# Side-chain edits to a minibinder against Stenotrophomonas immunity protein 10

The target is immunity protein 10 from Stenotrophomonas.

Target sequence: MYTFNASVVFIEDDSHCLVVGLADGADDPSHYLILQSSRNFDEQDIRLGMDRLHLEIGGALQPCYGGLESVVLREVSLELLISGEARKKLGIDGAIEVVLTDVSCRARLDVALAQMCAANGVPFVAERK

Starting binder sequence: GLIESLRAFLKKESKADDDEIDQKINFIEKMYNLAERHPSEESKLFFKLRVEQLYLNMLDSFDDDEEGEEKKEILKEMAEELIEEVEQ

Every structure and every verdict on binding here comes from computation, not experiment.

## 1. Positions 34 and 46

For the binder carrying L to R at position 34 and F to V at position 46, predicted association is strongly disfavored relative to the starting design, which serves as the template. R34 gains a salt bridge to target E12 but leaves target F10. The binder's F46 ring lies against target F10, G21, L22, A23 and I34, whereas valine reaches only F10. Lost nonpolar contact probably outweighs the new charge pair.

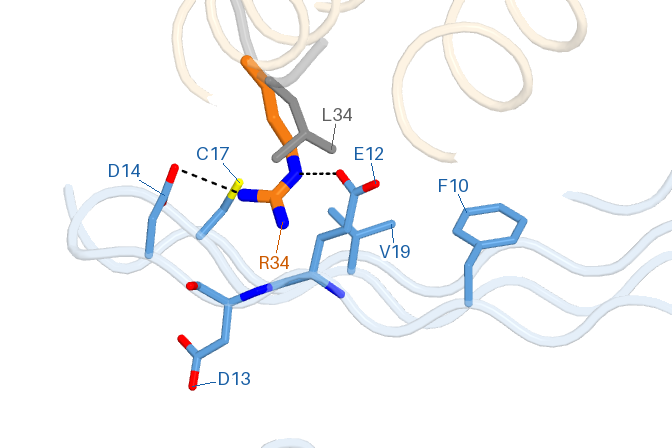
L to R at position 34 near target F10, E12 and V19, with the old side chain gray, the new one orange and the target's residues blue. The close-ups each come from a single predicted structure, whose polar contacts are dashed; the text follows the consensus of the predictions, so the two can differ.

## 2. Positions 30 and 46

With K to V at position 30 and F to E at position 46, the binder is predicted to be far looser than the template. No reliable complex emerges. Valine cannot reproduce the lysine's salt bridge to target D45, and glutamate would bring a charge into the ring's largely nonpolar site.

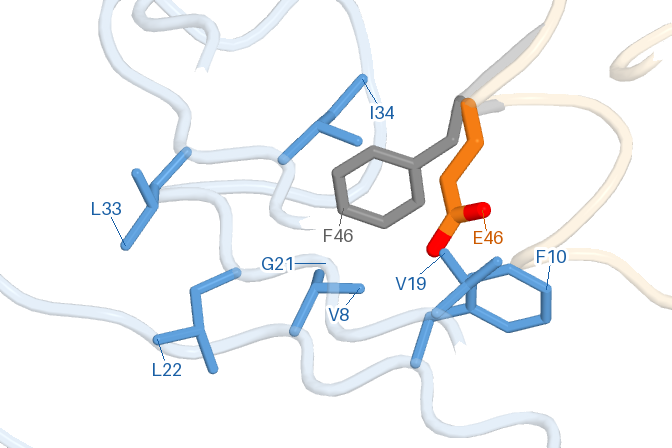
F to E at position 46, overlaid on the template's pose near target F10, L22 and I34.

## 3. Positions 27 and 45

The thing to know about F to Y at position 27 with L to F at position 45 is that the pair weakens the modelled interaction. Y27 adds hydrogen bonds to target Q36 and H54, and F45 extends the leucine's reach to target V8 and A23. These apparent gains do not explain the result.

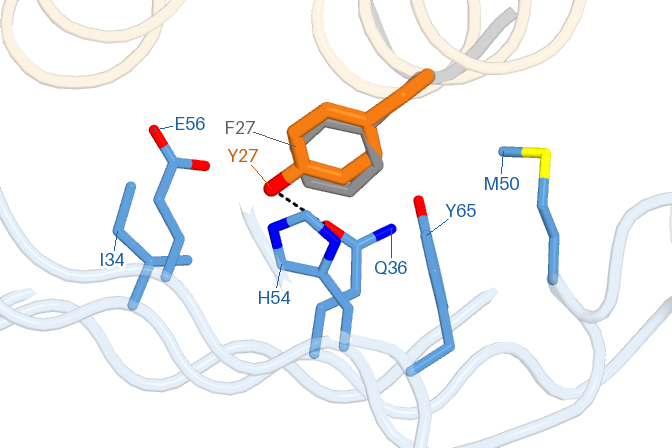
F to Y at position 27, beside target Q36 and H54.

## 4. Positions 38 and 46

For the variant with H to R at position 38 and F to T at position 46, computed association is much less favorable than the template's. In the binder's loop, R38 trades hydrogen bonds to target E12 and D14 for a salt bridge to E12. T46, like valine, keeps only target F10, suggesting that a short branched side chain cannot fill this site.

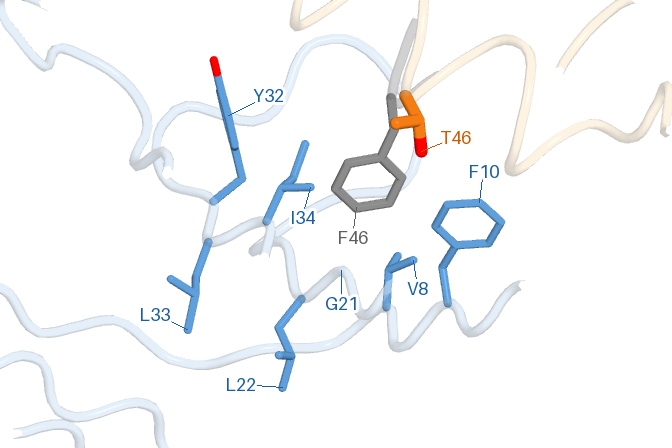
F to T at position 46, among target F10, G21, L22 and I34.

## 5. Positions 50 and 57

R to K at position 50 and N to D at position 57 give a binder expected to be looser than the template. K50 preserves the salt bridge to target E56. D57 loses the asparagine's hydrogen bonds to the target backbone at A60 and L61, plausibly because a carboxylate cannot donate them as an amide can.

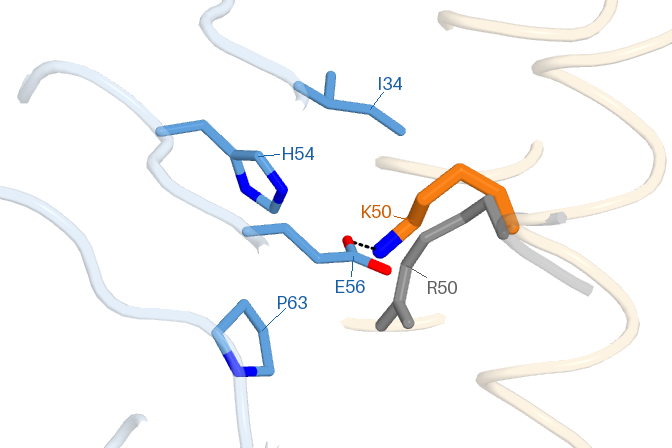
R to K at position 50, near target H54 and E56.

## 6. Positions 19 and 37

Together, D to N at position 19 and R to K at position 37 weaken the predicted interaction. Neutral N19 stays against target L48 but forfeits the salt bridge to target R47. K37 keeps its charge yet only grazes target D14, the arginine's partner, and binder H38 also loses D14. Even conservative edits can undo charge pairs.

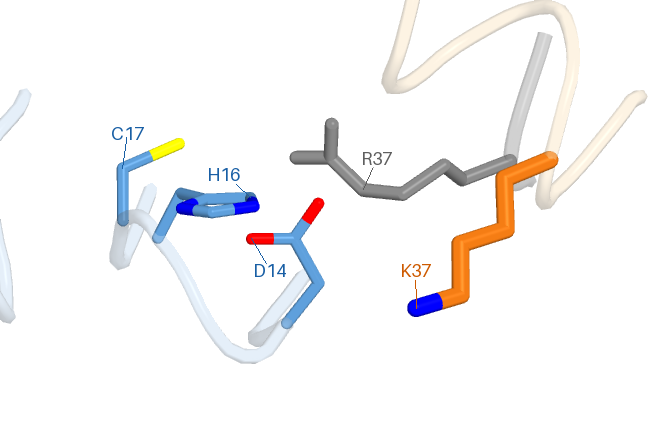
R to K at position 37, beside target D14 and H16.

## 7. Positions 30 and 53

For the binder carrying K to V at position 30 and Q to K at position 53, modelled association is disfavored relative to the template. K53 retains a hydrogen bond to target Y32 and gains a salt bridge to target E56. V30, however, gives up target D45 and M50, a loss that may exceed any gain.

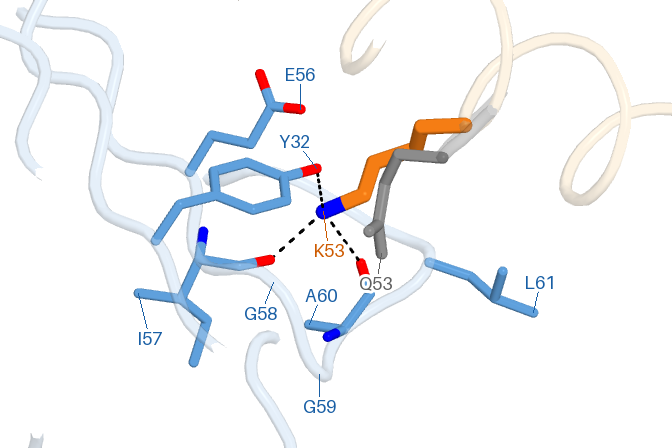
Q to K at position 53, near target Y32, E56 and A60.

## 8. Positions 19 and 49

With D to A at position 19 and L to Y at position 49, the prediction is a much looser binder than the template. A19 loses the salt bridge to target R47 and most contact with target L48. Y49 keeps target P29 and Y32 and adds hydrogen bonds to the target backbone at G25 and A26, which do not rescue the variant.

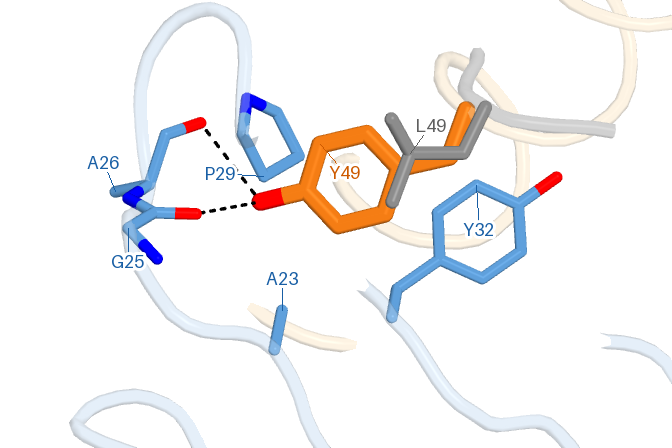
L to Y at position 49, among target G25, A26, P29 and Y32.

## 9. Positions 40 and 45

The main point about S to I at position 40 with L to Q at position 45 is that they greatly weaken the computed interaction. The binder cannot be placed with confidence. In the template, S40 only brushes target F10, while L45 rests on target A26 and P29, a nonpolar patch that may suit glutamine poorly.

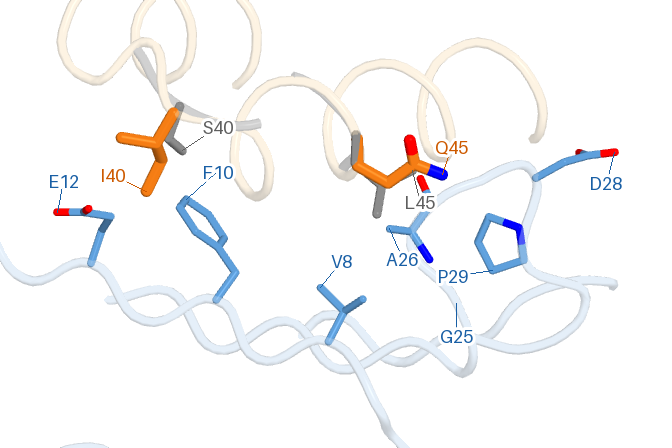
L to Q at position 45 and S to I at position 40, overlaid on the template's pose near target F10, A26 and P29.

## 10. Positions 27 and 53

For the binder carrying F to Y at position 27 and Q to N at position 53, predicted association is favored over the template. Y27 keeps target Q36 and H54 and spreads onto target M50 and Y65. The shorter N53 drops hydrogen bonds to target Y32, G59 and A60 and rests against target E56. Broader packing may help, but Y27 also appears in variant 3, so neither edit earns sole credit. This variant becomes the template.

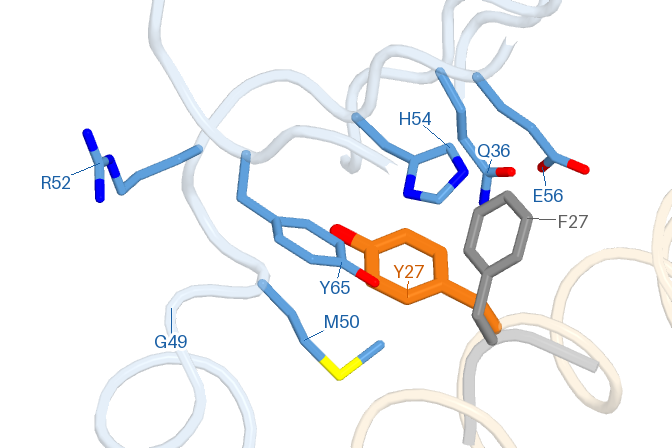
F to Y at position 27, among target Q36, M50, H54 and Y65.

## 11. Positions 19 and 34

D to H at position 19 and L to V at position 34 yield a binder modelled as looser than the new template. H19 touches target L48 but lacks the salt bridge to target R47, again suggesting that the negative charge matters. The smaller V34 keeps target F10 and V19 but falls short of target E12.

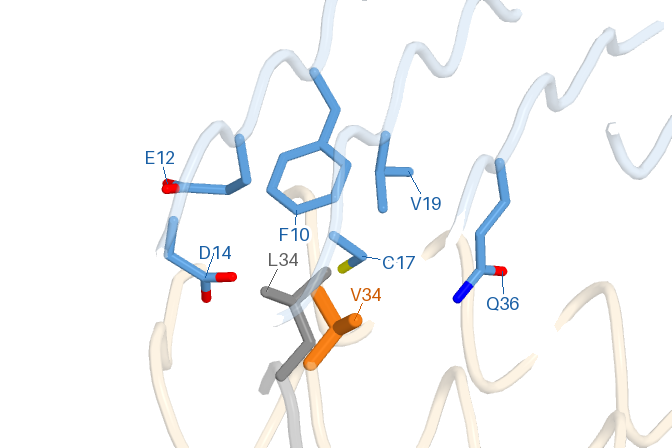
L to V at position 34, near target F10, E12 and V19.

## 12. Positions 37 and 46

The thing to know about R to Y at position 37 with F to N at position 46 is that they sharply weaken the predicted interaction. There is no dependable pose to inspect. Tyrosine lacks the charge to pair with target D14, and asparagine is probably too small and polar to replace the binder's ring.

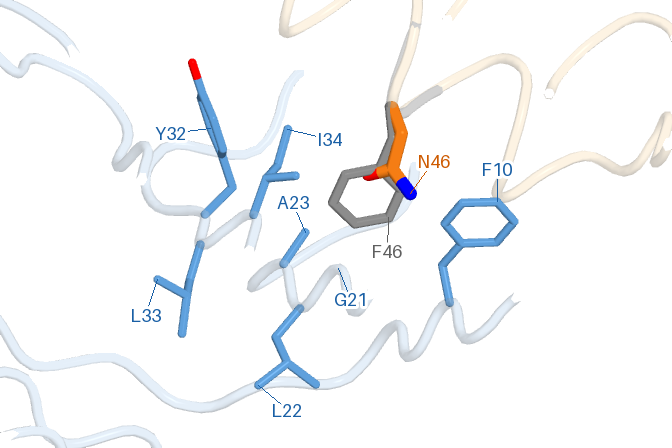
F to N at position 46, overlaid on the template's pose near target F10, A23 and I34.

## 13. Positions 46 and 49

For the variant with F to Y at position 46 and L to H at position 49, computed association is heavily disfavored relative to the template. Its placement is uncertain. The site around binder position 46 may not accept an added hydroxyl, or histidine may be too polar for target P29 and Y32.

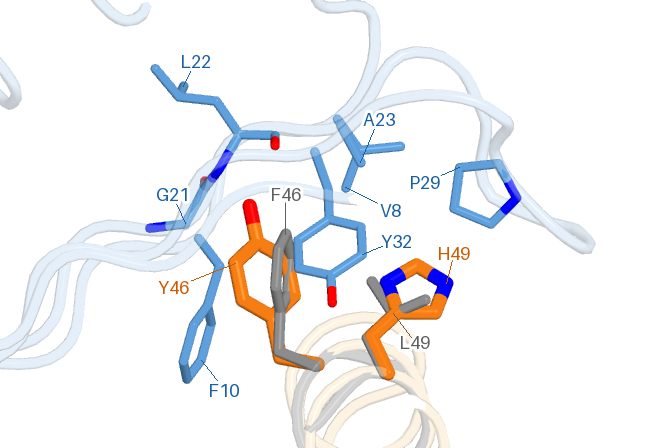
F to Y at position 46 and L to H at position 49, overlaid on the template's pose near target F10, P29 and Y32.

## 14. Positions 23 and 49

With Q to F at position 23 and L to Y at position 49, the binder is expected to be far looser than the template. F23 reaches target P63 but sacrifices hydrogen bonds to target Y65 and the backbone of target L48. Binder Y27 also leaves target Q36, M50 and Y65. Y49 again bonds to the backbone of target G25, and its share of the decline is unclear.

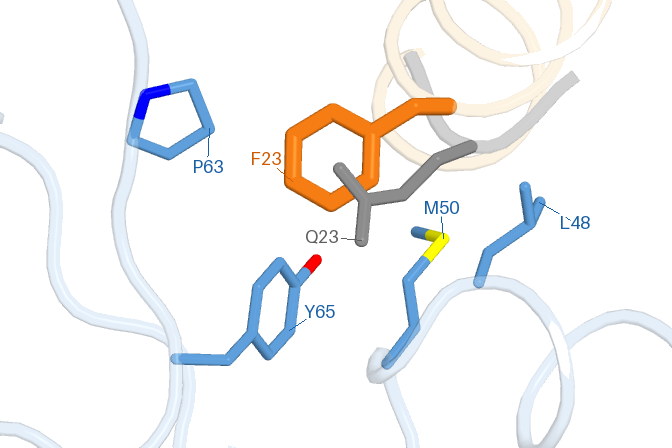
Q to F at position 23, among target L48, M50, P63 and Y65.

## 15. Positions 37 and 53

In combination, R to Y at position 37 and N to I at position 53 greatly weaken the modelled interaction. I53 meets target E56 as asparagine does. Y37 finds no lasting partner in place of target D14 and H16, and binder H38 loses its hydrogen bond to D14. Disruption at this acidic patch seems the likelier cause.

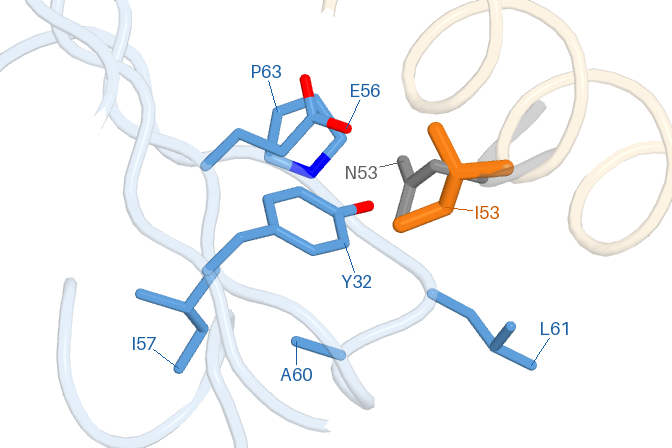
N to I at position 53, near target Y32, E56 and L61.

## 16. Positions 49 and 50

For the binder carrying L to P at position 49 and R to K at position 50, predicted association is far less favorable than the template's. P49 loses target P29 and, lacking a backbone amide hydrogen, probably strains the binder's third helix. K50 holds target H54 and E56 but drops the arginine's hydrogen bond to target Q36.

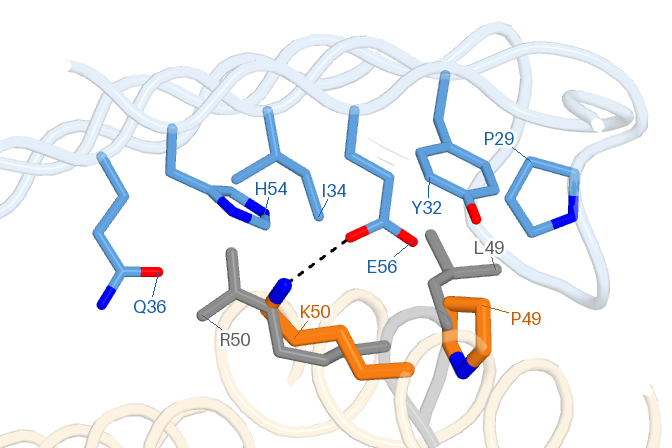
R to K at position 50 and L to P at position 49, near target P29, Y32, Q36 and E56.

## 17. Positions 24 and 26

K to E at position 24 and N to L at position 26 give a binder computed to be looser than the template. Position 24 hardly meets the target in either form. L26 lies against target Q44, D45 and M50 but cannot keep the asparagine's hydrogen bond to Q44, suggesting that this spot prefers a polar partner.

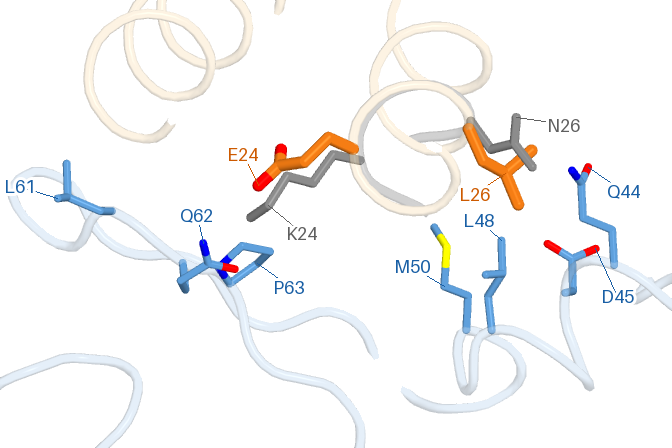
N to L at position 26 and K to E at position 24, near target Q44, D45, M50 and P63.

## 18. Positions 34 and 42

The net effect of L to A at position 34 and E to K at position 42 is to weaken the predicted interaction. K42 keeps target F10, adds target V8 and hydrogen-bonds to the backbone of target V9. A34 abandons target F10, E12 and V19, and uncovering that surface probably costs more than the lysine returns.

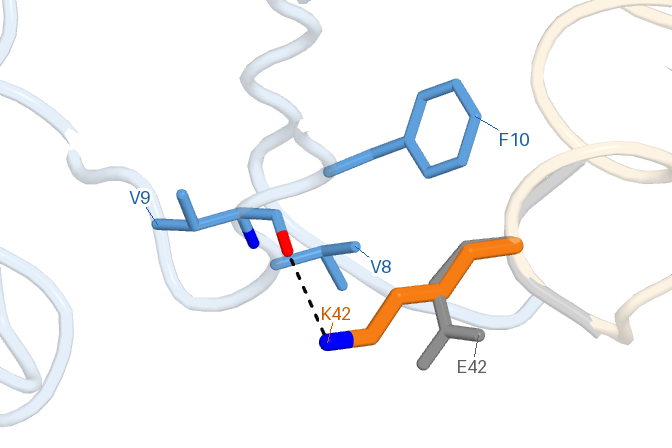
E to K at position 42, beside target V8, V9 and F10.

## 19. Positions 27 and 30

For the binder carrying Y to E at position 27 and K to R at position 30, modelled association is favored over the template. E27 hydrogen-bonds to target Q36 and Y65 while staying against target M50 and H54. One helical turn along, R30 keeps the salt bridge to target D45 and adds a hydrogen bond to the backbone of target M50. The added bonds plausibly explain the gain, although neither edit is tested alone. Both are carried forward.

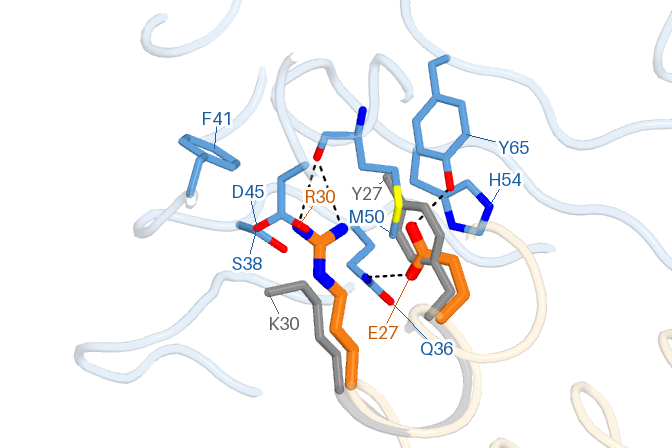
Y to E at position 27 and K to R at position 30, among target Q36, D45, M50 and Y65.

## What the target wants from a binder

Variant 19 is the best design overall and is predicted to bind far better than the start, from which it differs by E27, R30 and N53.

Final binder sequence: GLIESLRAFLKKESKADDDEIDQKINEIERMYNLAERHPSEESKLFFKLRVENLYLNMLDSFDDDEEGEEKKEILKEMAEELIEEVEQ

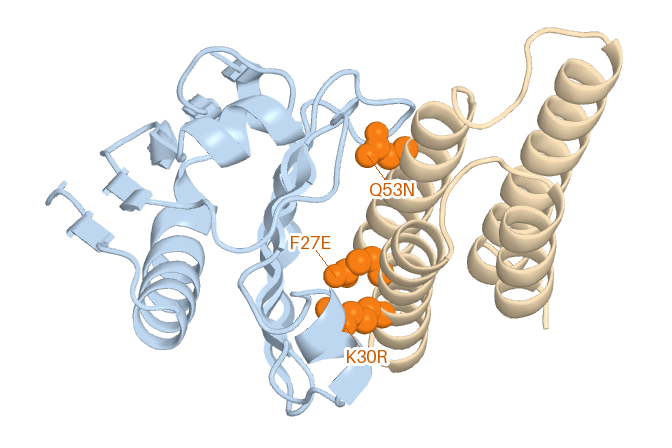
The final complex, with the target pale blue, the binder pale orange and the side chains that differ from the start as orange spheres.

The predictions favor a nonpolar center, with binder F46 and L34 on the target's strands around F10, and binder L45 and L49 by target P29. Every variant that replaces F46 or L49 fares far worse, though always alongside another edit.

Around that center they favor matched polar partners. On the binder's second helix, D19, R30 and R37 pair with target R47, D45 and D14, respectively, while binder Q23, N26 and E27 supply hydrogen bonds. Binder H38 engages target E12 and D14, binder R50 pairs with target E56, and the amide of binder N57 meets the target backbone at A60.

The predictions argue against shrinking the central side chains or making them polar, breaking the surrounding salt bridges, and placing proline in the third helix. They favor adding hydrogen bonds where the existing packing and charge pairs can be kept.